# Minibinder mutations against a Giardia Nas2 protein

The starting design is a 73-residue helical minibinder with no reliably predicted position on its target, the Nas2 N-terminal domain-containing protein from Giardia.

Starting design: SAFERLVARAKRELIASVFPESKAYFAEVFDTFVEFAKRKRFSVEEFERAFGRYLGLVRGYQREYRELLERLR

Target: MKRDEVRKKLMELDTRKKEIEAEAKSYQEVLSAYPKVLDDEGFPLPNVPHELVANAKYKLTCLKTDYKNIMNEIESYLPYAF

This is the structural model for those sequences.
């Protein structure tokens, strides 16, 4: 793969990395808005959107894996861009 | 033990009642409730009653969320 093709690929990966970061930030904001989800007896609080919080936690786990994979791919191409 | 078997059965019933993406969350939340029940030394009867209330709340939240998604579609 030519240097120019490697540099183009790295730009595409960087764009994807930034998209992952933005999506993760939005889910992190959901978790930050609802730090307490249970009452003192361990029952789910009635004013917490529990399914929204559950989705945010699930999506963040998926995005964490995606982020690691994209960073590894960037690192693998980086030596060939110079 | 009988209590541990009751908890395991209750956990399976709860997990079957929630969306696939929500299973990990509600499993964690339920485990916290179980630790509360242990600290309070719940009898089998007390645990079953509390779990009935717990499951009713969870099913209510699931229904509300499903209705919300349908309105936004």

All structures and outcomes here are computed from models of the interface rather than measured. Each round mutates the parent sequence, meaning the best binder design so far.

## Round 1: Y54M

Q: What does methionine do in place of this helix 3 tyrosine?

A: Predicted binding is about the same, so the parent sequence stays. M54 lies against target F43 and P44, but the uncertain starting pose prevents a comparison of contacts.

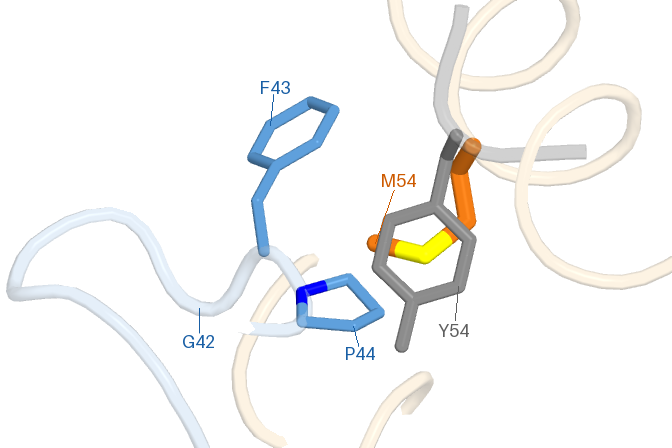
Y54M beside target G42, F43 and P44, with the old side chain gray, the new one orange and target residues blue. Throughout, dashed lines are the polar contacts of just the one model drawn; the discussion ignores those that don't recur across predictions.

## Round 2: Y61F

Q: What if another helix 3 tyrosine becomes phenylalanine?

A: Predicted binding is far stronger, and Y61F is carried forward. The binder now has a defined pose, with F61 against target P44, P46 and H50. Removing the hydroxyl may spare the cost of burying a polar group among these rings.

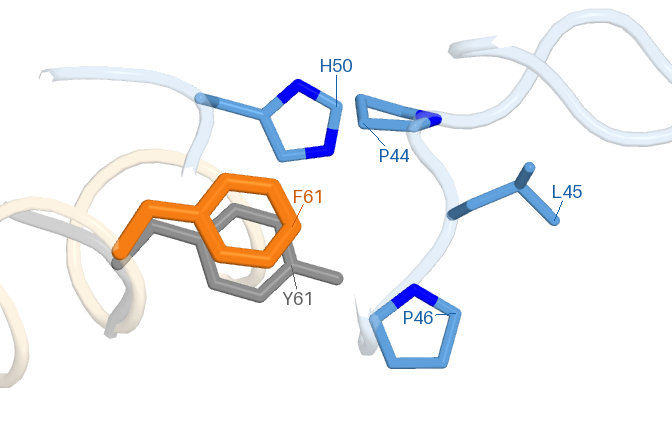
Y61F near target P44, P46 and H50.

## Round 3: E28P + R53M

Q: How do proline in helix 2 and methionine in helix 3 fare?

A: By the model, binding is far less likely, and neither is kept. The pose becomes uncertain without the salt bridges from binder E28 to target K57 and binder R53 to target E41. Proline may also distort the helix, though neither mutation is tested alone.

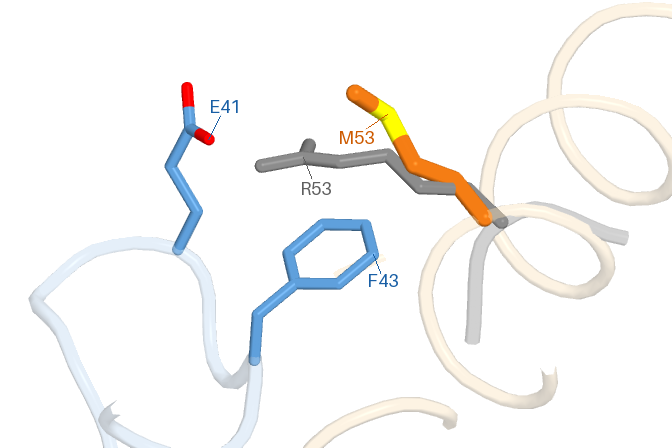
R53M overlaid on the parent pose, near target E41 and F43.

## Round 4: F36E + R53E

Q: What follows from placing glutamates in helices 2 and 3?

A: Predicted binding weakens, so the pair is dropped. Binder E36 still touches target E41, and binder E53 target F43, but the salt bridges from binder positions 53 and 28 disappear, as does binder L57's contact with target F43. Both new acids plausibly repel target E41.

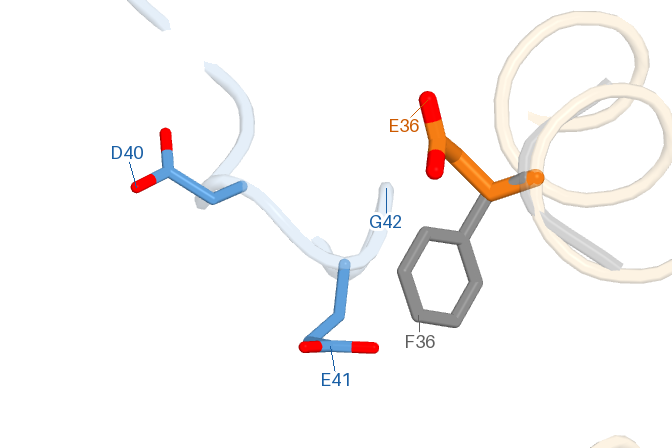
F36E beside target D40, E41 and G42.

## Round 5: Y25H

Q: What does histidine do in place of this helix 2 tyrosine?

A: Predicted binding is much weaker, and tyrosine stays. Y25 hydrogen-bonds to target H50 and rests on target H50, V53, A54 and K57, whereas the variant cannot be placed reliably. Histidine is probably too short and polar to cover this helical face.

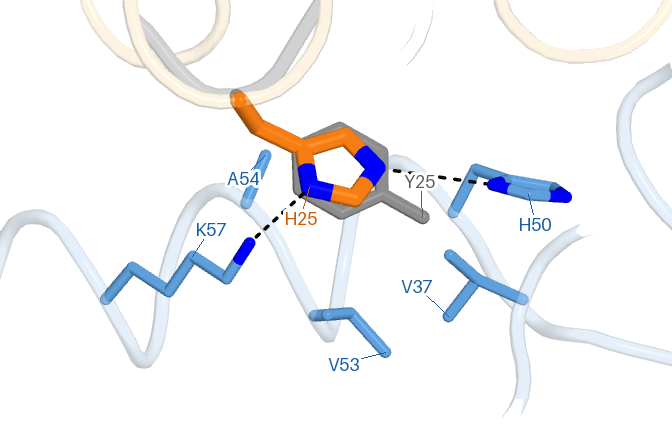
Y25H with target H50, V53, A54 and K57.

## Round 6: L57Y

Q: How does an aromatic ring fare at this helix 3 position?

A: The model finds binding less likely, so leucine remains. Both side chains meet target F43 and P44, leaving the difference unexplained by contacts.

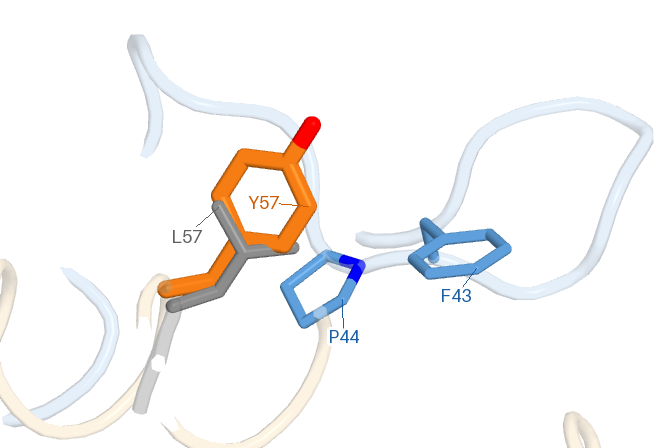
L57Y beside target F43 and P44.

## Round 7: F36N

Q: What happens when a helix 2 ring becomes a small amide?

A: Predicted binding is weaker, and the mutation is discarded. N36 keeps phenylalanine's contact with target E41 and adds a hydrogen bond to its backbone. That bond may not repay the loss of nonpolar surface and asparagine's poor helix preference.

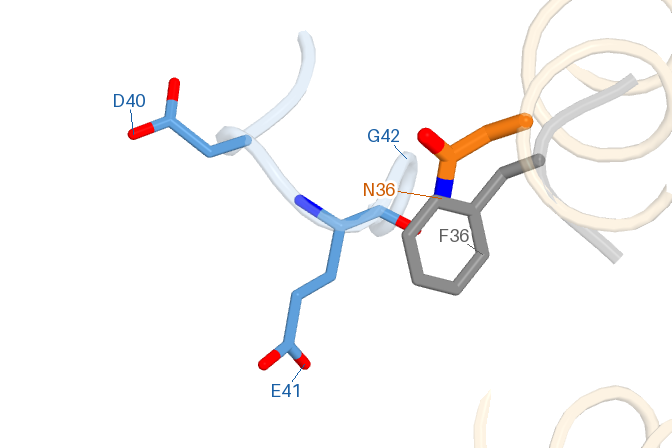
F36N near target D40, E41 and G42.

## Round 8: A50L

Q: What does extra nonpolar bulk do here in helix 3?

A: It weakens predicted binding, so alanine stays. A50 only grazes target F43, while L50 presses against it. The fuller contact does not explain the result.

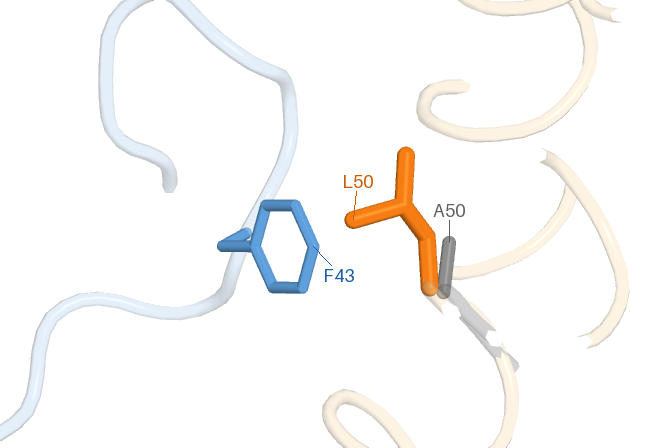
A50L next to target F43.

## Round 9: F36V + Y54W

Q: What comes of valine in helix 2 with tryptophan in helix 3?

A: Predicted binding is stronger, and both join the parent sequence. V36 preserves the contact with target E41. W54 covers target F43 and P44, as tyrosine does, and adds a hydrogen bond to the target's G42 backbone. Binder Y25 also reaches target V37. Tryptophan's broad ring and NH donor seem suited to this loop, but either mutation could contribute.

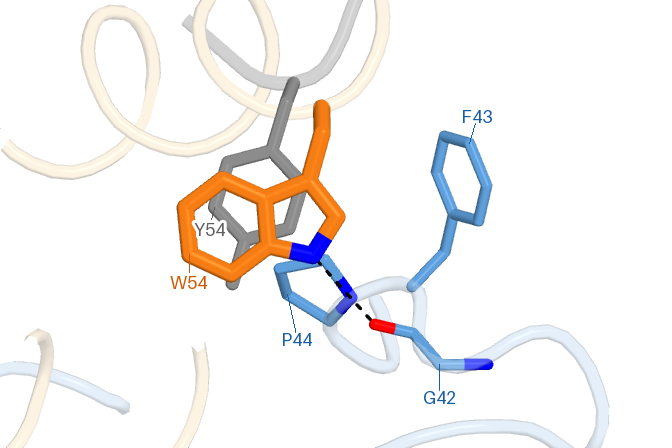
Y54W with target G42, F43 and P44.

## Round 10: F33H + K40V

Q: How do histidine and valine fare together in helix 2?

A: Binding becomes far less likely in the model, and both are dropped. In the parent, F33 rests on target G42 and F43, and binder K40 forms a salt bridge with target E41. The variant has no dependable pose, perhaps because it gives up both a nonpolar ring and a charge pair.

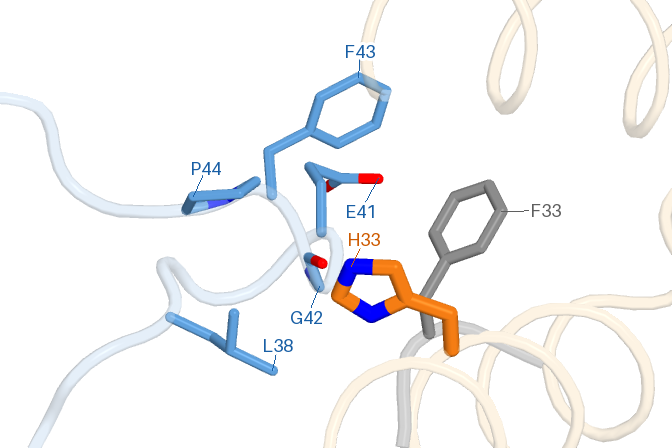
F33H overlaid on the parent pose, near target E41, G42 and F43.

## Round 11: W54T

Q: What if the helix 3 tryptophan becomes threonine?

A: Predicted binding weakens, so W54 is retained. Threonine loses the hydrogen bond to target G42 and only brushes target F43 and P44. Although binder A50 gains contact with target F43, binder F33 leaves target G42 and F43, and binder F61 leaves target P46. A large side chain here may help seat the whole loop.

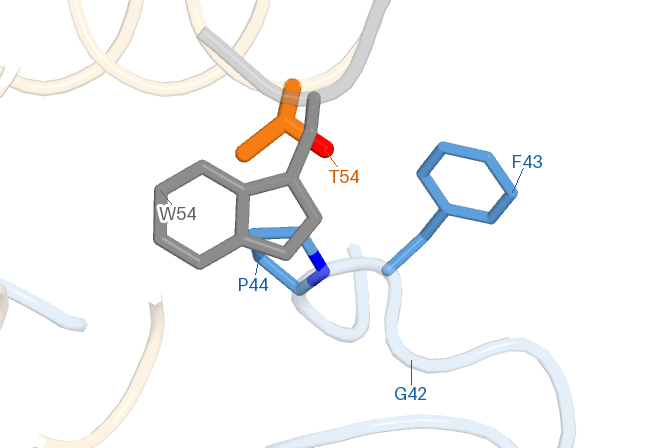
W54T beside target G42, F43 and P44.

## Round 12: E21W + R53K

Q: What do tryptophan in helix 2 and lysine in helix 3 do?

A: Predicted binding hardly changes, and the parent sequence stands. W21 keeps glutamate's contact with target Y58 and adds target N55. Binder K53, like arginine, leans on target F43.

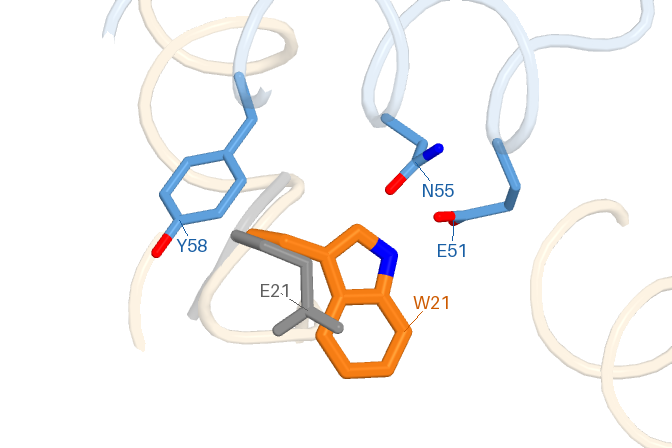
E21W near target N55 and Y58.

## Round 13: F33I + V36A

Q: What happens with two smaller side chains in helix 2?

A: Much weaker binding is predicted, and neither is kept. Binder F33 covers target G42 and F43, and binder V36 meets target E41, but the variant has no clear placement. This echoes round 10 and suggests that phenylalanine matters at 33, although it is never changed alone.

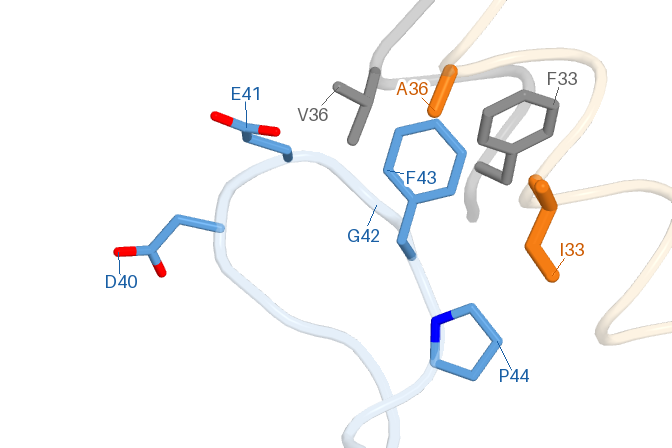
F33I + V36A with target E41, G42 and F43.

## Round 14: F26Y + Q62V

Q: How does tyrosine in helix 2 fare with valine in helix 3?

A: The design is more likely to bind, by the model, and becomes the parent sequence. The ring at binder position 26 shifts from target H50 to E51, where it forms a hydrogen bond. Binder V62 gives up glutamine's hydrogen bond to that glutamate and scarcely reaches it, while binder F61 loses target P46. Combining packing and hydrogen bonding in one residue may help, but the credit belongs to the pair.

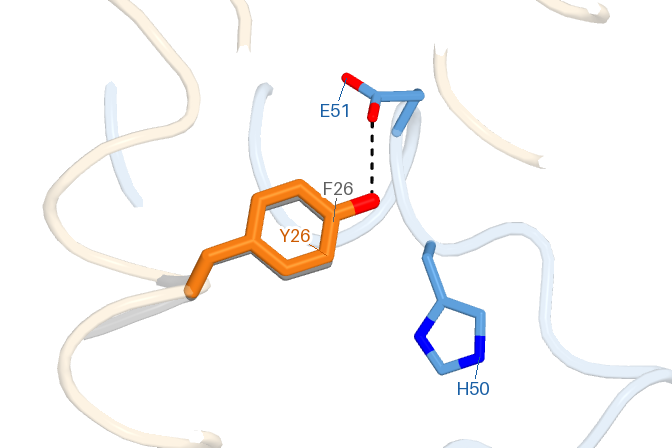
F26Y beside target H50 and E51.

## Round 15: S22M + Y25I

Q: What if two hydroxyl-bearing helix 2 residues become nonpolar?

A: Predicted binding is far weaker, so both are discarded. Binder M22 touches target A54 and N55, and binder I25 touches target A54, K57 and Y58, but the old hydrogen bonds to target E51 and H50 vanish. Binder E28 also loses its salt bridge, and binder W54 its contact with target P44. Nonpolar packing apparently cannot replace this network.

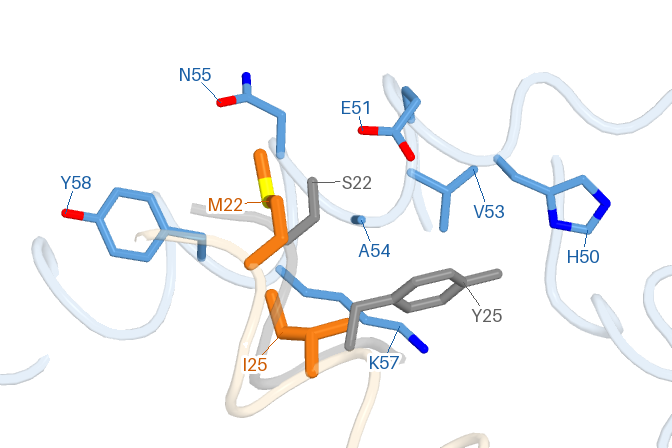
S22M + Y25I near target H50, E51, A54 and K57.

## Round 16: V29L + T32E

Q: What do leucine and glutamate do midway along helix 2?

A: The model rates binding about equally likely, and the parent sequence stays. Both positions still touch target L38. Target V37 trades binder Y25 for L29, and binder Y26 gains target H50, so the changes may roughly balance.

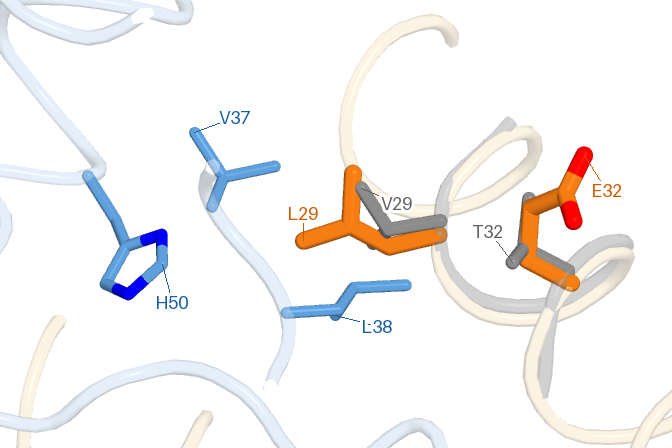
V29L + T32E with target V37, L38 and H50.

## Round 17: R53M + Y65R

Q: What results from removing one helix 3 arginine and introducing another?

A: Predicted binding is essentially unchanged, and neither mutation is adopted. M53 maintains the contact with target F43. Binder R65 touches target E51, as tyrosine does, and adds a salt bridge, with no evident net gain for the pair.

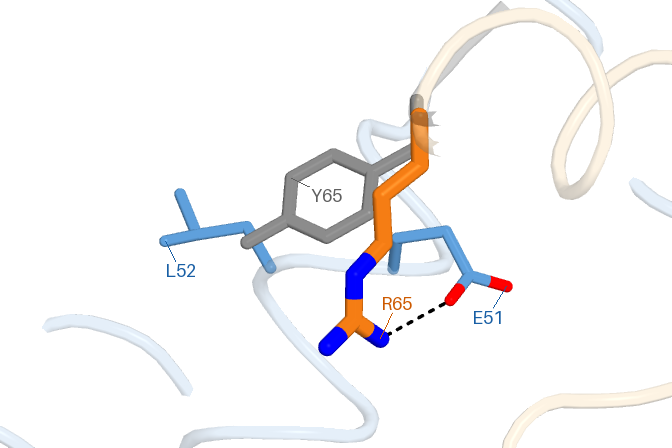
Y65R beside target E51 and L52.

## The resulting design

The best design comes from round 14 and carries F26Y + F36V + Y54W + Y61F + Q62V. Its interface is confidently modelled, and its predicted binding is far stronger than the starting design's.

Final sequence: SAFERLVARAKRELIASVFPESKAYYAEVFDTFVEVAKRKRFSVEEFERAFGRWLGLVRGFVREYRELLERLR

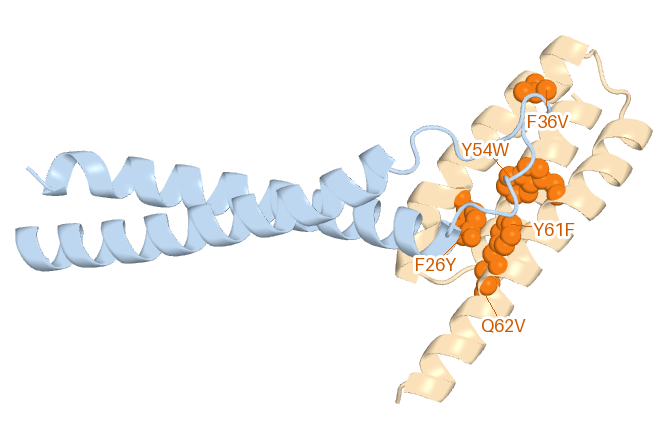
The final complex, with the target pale blue, the binder pale orange and side chains that differ from the start as orange spheres.

## What this target wants

Against the target loop from E41 to P44, the predictions favor large, mostly nonpolar rings: binder F61, W54 and probably F33. Phenylalanine over tyrosine at 61 has the clearest support. Target E41 is met by nonpolar V36 and positively charged K40 on the binder.

Along the target helix from H50 to Y58, the predictions favor packing combined with polar partners. Binder Y25 is central, supported by hydrogen bonds from binder S22 and Y26 to target E51 and a salt bridge from binder E28 to target K57.

Binder positions 21, 29, 32, 53 and 65 tolerate some paired changes. The predictions disfavor shrinking Y25 or W54, enlarging A50 or L57, and placing a polar residue at 36. Paired mutations also caution against replacing F33, putting proline in helix 2, or adding acids near target E41.